# Nanobody variants against a euryarchaeal Lrp/AsnC family regulator

A methionine on a β-strand sat at the centre of this site, touched by four side chains of the starting nanobody. The target was an Lrp/AsnC family transcriptional regulator from Euryarchaeota. All structures and binding effects here were computed rather than measured.

Target sequence: MIAFILCVVQPGTEEDVIEKISNMKNVIEVHELYGEYDMIVKVNVKELGELDILTSSIRRVPGVQMSSTMIKK

Starting nanobody: DVQLVESGGGLVQPGGSLRLSCAASGFTFSSYSMGWFRQAPGKEREFIGAIDSSGDDSYYAVSEWGRFTISRDNSKNTLYLQMNSLRPEDTAVYYCAAGRRGISPDSSEYDYWGQGTLVTVSS

Computed backbone of the complex, before any changes:
Amino acid sequence: MIAFILCVVQPGTEEDVIEKISNMKNVIEVHELYGEYDMIVKVNVKELGELDILTSSIRRVPGVQMSSTMIKK
Amino acid sequence: DVQLVESGGGLVQPGGSLRLSCAASGFTFSSYSMGWFRQAPGKEREFIGAIDSSGDDSYYAVSEWGRFTISRDNSKNTLYLQMNSLRPEDTAVYYCAAGRRGISPDSSEYDYWGQGTLVTVSS
Repeated sequence: MIAFILCVVQPGTEEDVIEKISNMKNVIEVHELYGEYDMIVKVNVKELGELDILTSSIRRVPGVQMSSTMIKK
Repeated sequence: DVQLVESGGGLVQPGGSLRLSCAASGFTFSSYSMGWFRQAPGKEREFIGAIDSSGDDSYYAVSEWGRFTISRDNSKNTLYLQMNSLRPEDTAVYYCAAGRRGISPDSSEYDYWGQGTLVTVSS
């Protein structure tokens, strides 16, 4: 199950957030964005329960202000 | 003149299915990503899902996972939303939207919007 977690990140914390998220289990890619979201996180999880756990872990990273999740079909 | 016109809404019983259509005109439909949003009374507009310009990849909000399917027919300039296993909580006005900047769950990233079609799920 591939999903994308879009994050709004506090200015000045981007490098620290990328490093922390990139080291999380099931995270495939992390990229900076221009626009309303600052960062996109590609993840591969077995089911919705794992996605919920991972999303919660990302939201706890210092500097992450908001997140929104999309599941790819 | 750009137009997006949703149709197919109506009254359905819980557990039922509906297929919504969104007819597009006035722009190059095949160059745009398309999204579906809904707004229930007294609530904020909610992202349902989106599909890329080719129709190869579709993306869904967590809450709707497994029940809704987005498709498009670029030869007919039409976007579709197949809704299965409908619940009273799915009662809302459903909107289609078009955006050039790719797939986003953020409504502000979409350039064009339809006027909506009402879906009511009630026993």

Numbering runs sequentially along each chain and follows no antibody scheme. The methionine, target Met70, met binder Phe47 in the framework, Tyr59 in CDR2, and Ile103 and Pro105 in CDR3. Binder Ser58 and Tyr60 paired with the same strand through backbone hydrogen bonds, while CDR3 reached the target loop from Leu33 to Tyr37. Each step was made on the best variant so far, called the working design, and compared with it.

Step 1. With S58Y, predicted binding got far worse. Binder Ser58 had formed a backbone hydrogen bond with target Lys73, whereas the tyrosine variant could not be placed reliably on the target. A bulky ring may have disturbed the strand pairing.

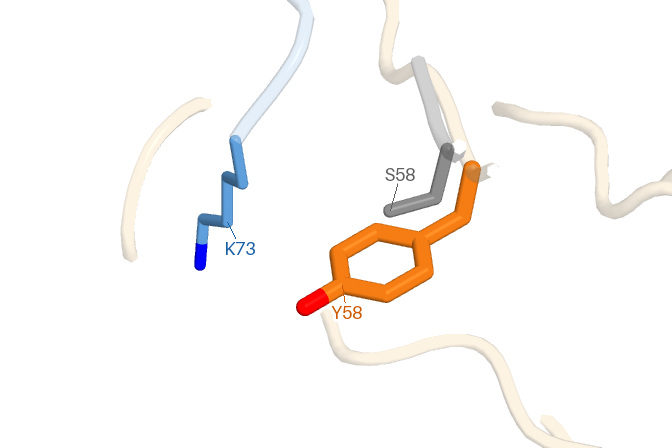
S58Y beside target Lys73, with the old side chain gray, the new one orange and target residues blue. The close-ups each come from a single predicted structure, whose polar contacts are dashed; the discussion ignores those that don't recur across predictions.

Step 2. The modelled complex suggested that G102R tightened binding. The CDR3 glycine had made no steady target contact, and arginine only grazed target Leu33 and Tyr34. So little contact hardly explained the gain, though replacing a flexible glycine may have steadied the loop. G102R entered the working design.

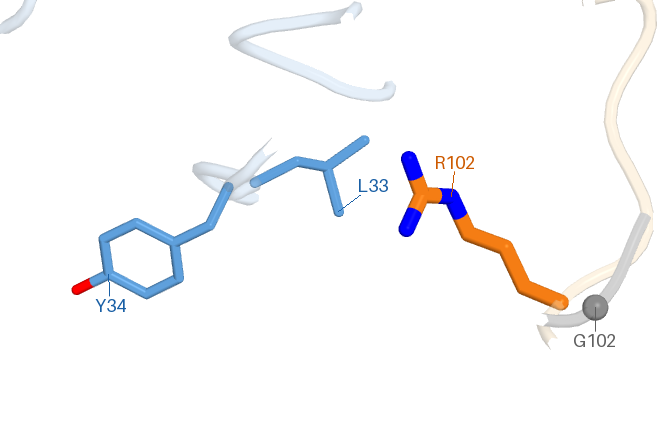
G102R with target Leu33 and Tyr34.

Step 3. With Y59W+P105V, the binder was predicted to hold the target far less firmly. Binder Tyr59 had rested against target Phe4, Met70 and Lys72, and binder Pro105 against target Leu6, Tyr37, Ser68 and Met70. No dependable complex emerged after both were changed, and the step could not separate their effects.

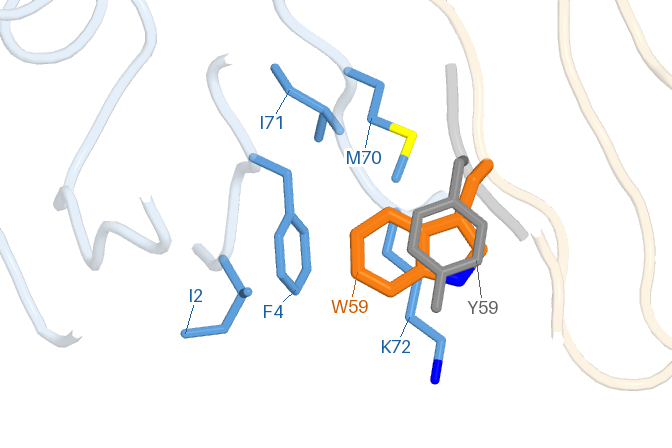
Y59W among target Phe4, Met70, Ile71 and Lys72.

Step 4. The D57E variant was expected to associate less readily than the working design. At this CDR2 position, aspartate and glutamate both lay against target Lys72 and formed a salt bridge with it. The contacts did not explain the loss, although a longer, more flexible side chain may cost more to hold in place.

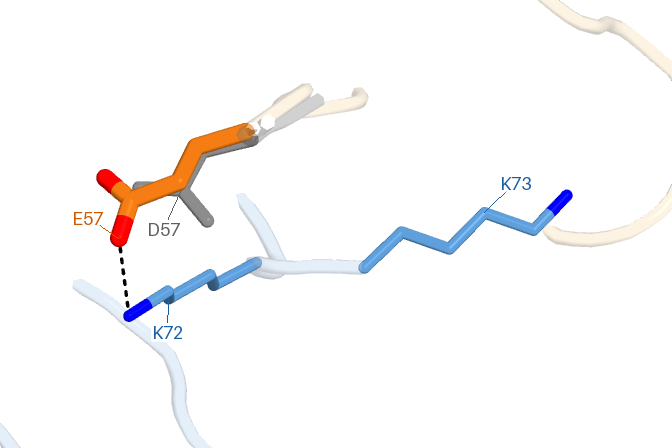
D57E with target Lys72 and Lys73.

Step 5. For S58L, computed binding got worse. Leucine kept the backbone hydrogen bond to target Lys73 but added no contact, and binder Pro105 lost touch with target Tyr37. Together with the tyrosine result, this suggested that bulk at position 58 unsettled the binder's fit.

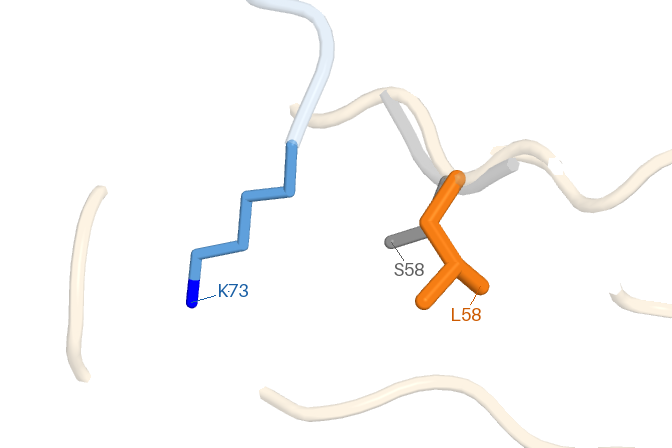
S58L next to target Lys73.

Step 6. Modelling indicated that D106S tightened binding. The CDR3 aspartate had pressed a negative charge against target Glu36. Serine hydrogen-bonded to that glutamate and contacted target Tyr37, while binder Ser108 gained its own hydrogen bond to Glu36. Relief of charge repulsion was the likely benefit, and D106S was carried forward with G102R.

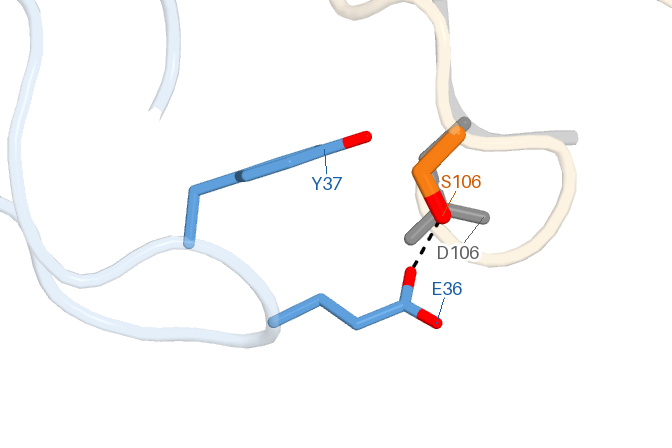
D106S with target Glu36 and Tyr37.

Step 7. With P105A, the modelled binder held the target much less firmly. The CDR3 proline had spanned target Leu6, Tyr37, Ser68 and Met70, but alanine reached only Met70. The smaller side chain probably left this largely hydrophobic patch underfilled.

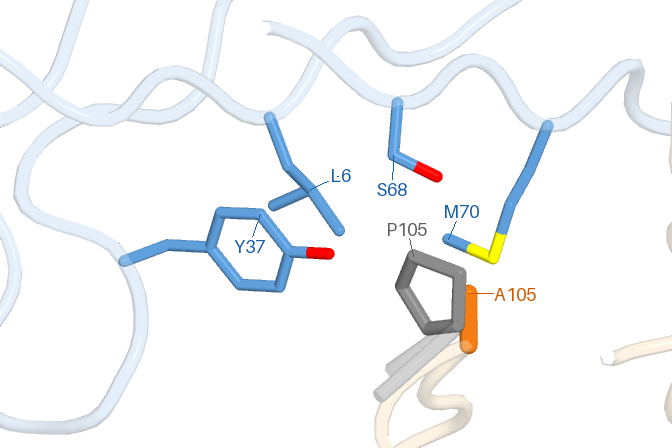
P105A among target Leu6, Tyr37, Ser68 and Met70.

Step 8. The R102M+I103W variant was predicted to associate far less readily. In the working design, binder Arg102 now lay against target Leu33 and hydrogen-bonded to the Tyr34 backbone; methionine did neither. Tryptophan at 103 added target Phe4 and Leu6 to the isoleucine's Met70 contact, but binder Tyr59, Pro105 and Ser106 lost target Met70, Ser68 and Tyr37, respectively. The large ring may have displaced its neighbours, though neither mutation was tested alone.

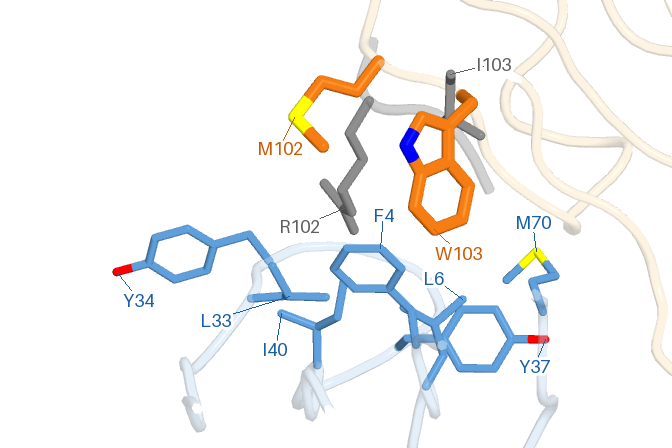
R102M+I103W with target Phe4, Leu6, Leu33, Tyr34 and Met70.

Step 9. When it came to S58D+P105L, predicted binding got much worse. Binder Asp58 kept the backbone bond to target Lys73 and also leaned against that residue. Binder Leu105 retained the proline's partners and added target Thr69. The contacts gave no clear cause, and either mutation could have been responsible.

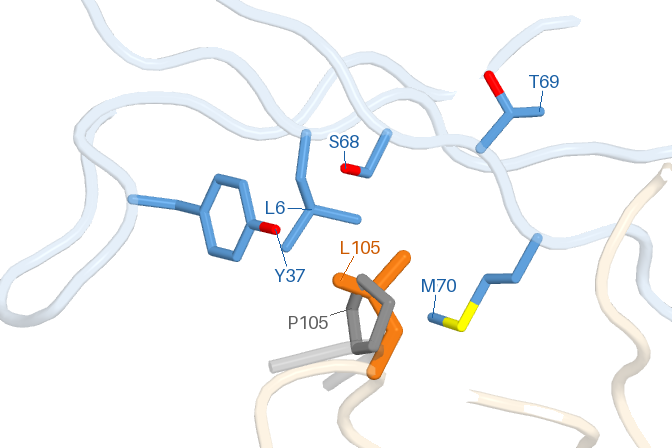
P105L with target Leu6, Tyr37, Ser68, Thr69 and Met70.

Step 10. The modelled complex suggested that Y59F+S104A left binding about the same. Binder Phe59 still met target Phe4, Met70 and Lys72, implying that the tyrosine hydroxyl mattered little. In CDR3, Ser104 had brushed target Tyr37 and Met70, and alanine brushed Leu6 and Met70. Neither mutation was kept.

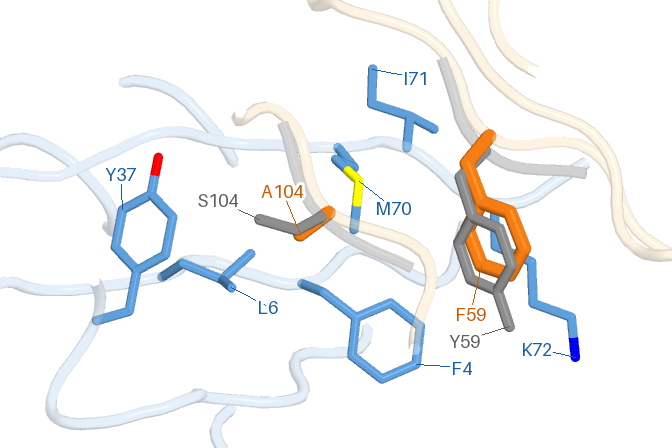
Y59F+S104A with target Phe4, Leu6, Tyr37, Met70 and Lys72.

Step 11. With R102I, the binder was expected to hold the target about as firmly. Isoleucine gave up the arginine's contacts with target Leu33 and Tyr34, and binder Ser106 lost target Tyr37. Those contacts therefore seemed dispensable, and the gain in step 2 may have come mainly from removing glycine. The working design retained Arg102.

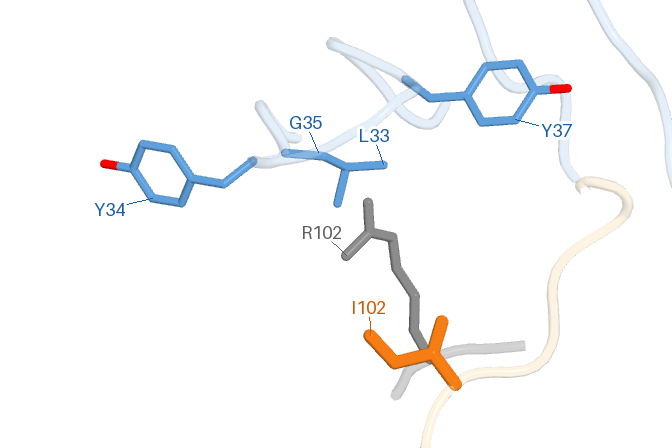
R102I near target Leu33, Tyr34, Gly35 and Tyr37.

Step 12. The S106I variant was computed to associate far less readily. Isoleucine touched target Glu36 and Tyr37 but could not supply the serine's hydrogen bond, and binder Pro105 lost target Tyr37 and Ser68. A branched, nonpolar group probably suited the charged glutamate poorly and shifted the adjacent proline.

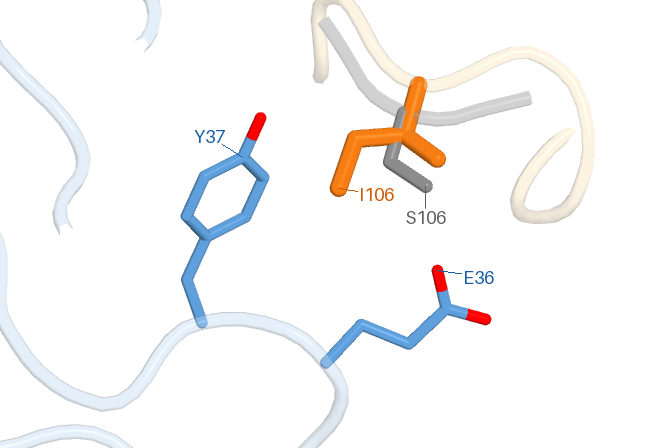
S106I beside target Glu36 and Tyr37.

Step 13. For E109Q, predicted binding stayed roughly where it was. The CDR3 glutamate had only skimmed target Gly35 and Glu36, and glutamine skimmed Glu36. This charge was apparently too peripheral for its removal to matter, and Glu109 stayed.

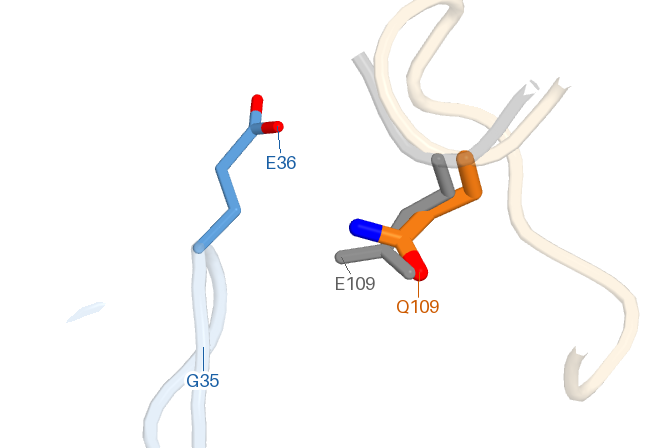
E109Q with target Gly35 and Glu36.

Step 14. Modelling suggested that D57E, now tried with Ser106 present, again loosened binding. Contact with target Lys72, including the salt bridge, persisted as before. The repeat pointed to a preference for the shorter acid that the contacts alone did not reveal.

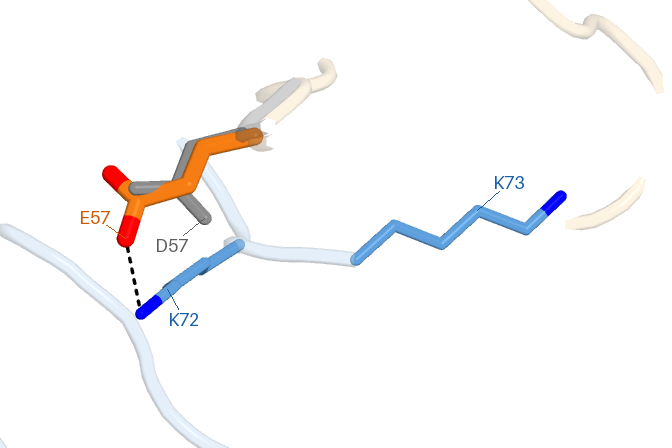
D57E beside target Lys72 and Lys73.

Step 15. With S106E+S108G, the binder was predicted to hold the target far less firmly. Both serines' hydrogen bonds to target Glu36 disappeared, and Gly108 scarcely reached it. Binder Glu106 gained a hydrogen bond to target Tyr37 but brought negative charge close to Glu36, as binder Glu109 now also did. Repulsion would fit step 6, although the glycine may have contributed.

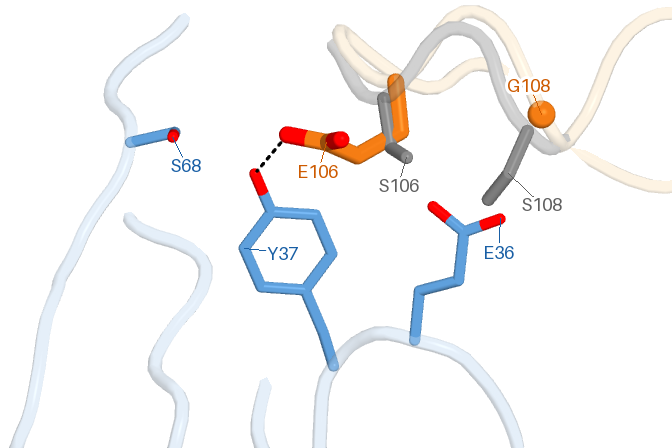
S106E+S108G with target Glu36, Tyr37 and Ser68.

Step 16. The P105V variant was expected to associate much less readily. Valine kept target Leu6, Tyr37 and Met70 but lost Ser68. Hydrophobic bulk of about proline's size was evidently insufficient, perhaps because valine gave up the ring's shape and offered nothing to the nearby target hydroxyls.

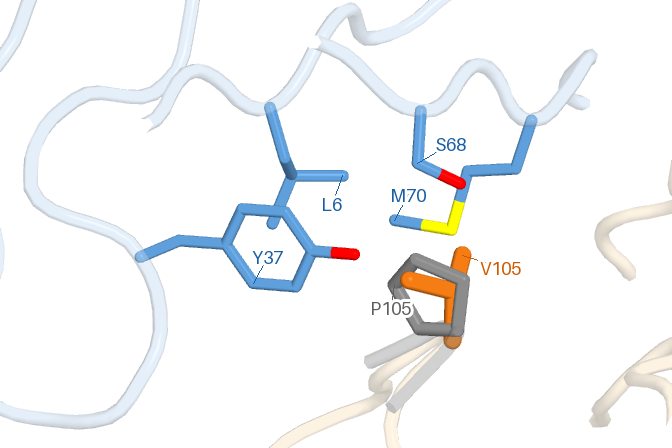
P105V among target Leu6, Tyr37, Ser68 and Met70.

Step 17. With G99V+P105T, computed binding got better. Binder Thr105 kept contact with target Leu6 and Met70 and hydrogen-bonded to Tyr37 and Ser68. Position 99, also in CDR3, had no steady target contact before or after. Binder Arg101 and Glu109 gained hydrogen bonds to the backbones of target Tyr34 and Glu36, respectively. Binder Ser108 settled against Glu36, while Ser106 lost its hydrogen bond there. Threonine resembles valine in shape but carries a hydroxyl, which plausibly suited this partly polar patch. Val99 may also have reshaped the loop, so credit belonged to the pair, and both entered the working design.

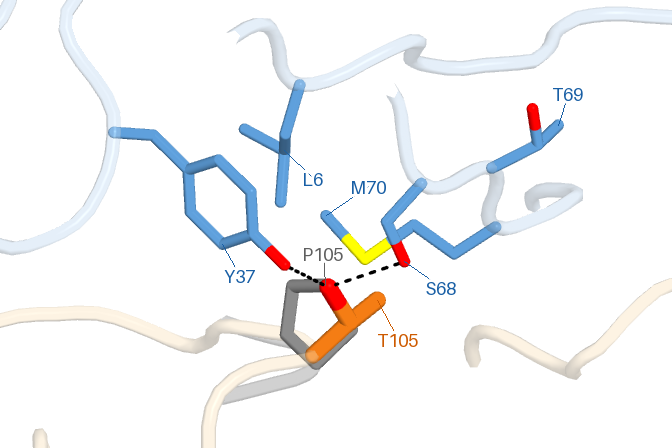
P105T with target Leu6, Tyr37, Ser68, Thr69 and Met70.

Step 18. Modelling indicated that Y59L greatly loosened binding. Binder Tyr59 had covered target Phe4, Met70 and Lys72, and the leucine variant found no reliable placement. Since phenylalanine had been tolerated in step 10, a flat aromatic ring seemed to be the important feature.

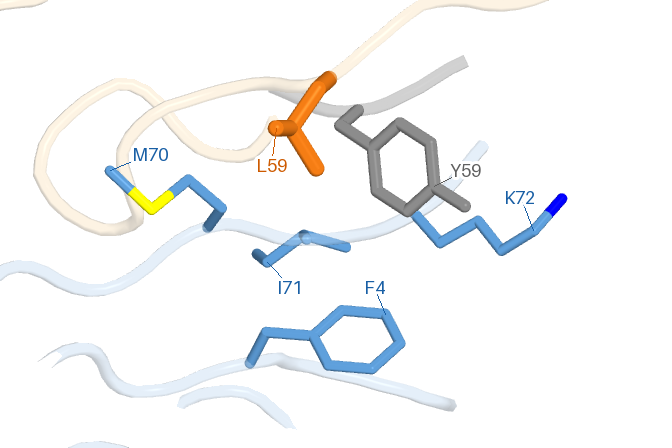
Y59L among target Phe4, Met70, Ile71 and Lys72.

The best design overall carried G99V+G102R+P105T+D106S, all in CDR3. It was predicted to bind far better than the start, with a confidently modelled interface.

Final sequence: DVQLVESGGGLVQPGGSLRLSCAASGFTFSSYSMGWFRQAPGKEREFIGAIDSSGDDSYYAVSEWGRFTISRDNSKNTLYLQMNSLRPEDTAVYYCAAVRRRISTSSSEYDYWGQGTLVTVSS

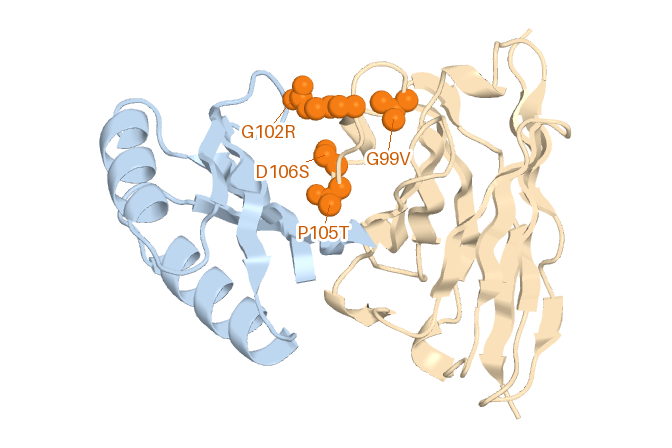
The final complex, with the target pale blue, the binder pale orange and side chains that differ from the start as orange spheres.

The predictions favored a binder that paired its backbone with target Ile71 and Lys73 and surrounded Met70, with framework Phe47, Tyr60, Val62 and Trp65 supplying further packing. In CDR2 they favored aspartate at 57 opposite target Lys72, a small serine at 58, and tyrosine or phenylalanine at 59. In CDR3, position 105 did best with proline or, better still in the company of Val99, a threonine able to reach the target's Tyr37 and Ser68. Position 106 favored a small, neutral, polar side chain beside target Glu36, while 102 accepted arginine or isoleucine. The predictions argued against a longer acid at 57, bulk at 58, leucine at 59, alanine or valine at 105, and acidic or bulky nonpolar residues at 106. Tryptophan at 59 or 103 and leucine at 105 also fared poorly, but were tested only alongside other mutations.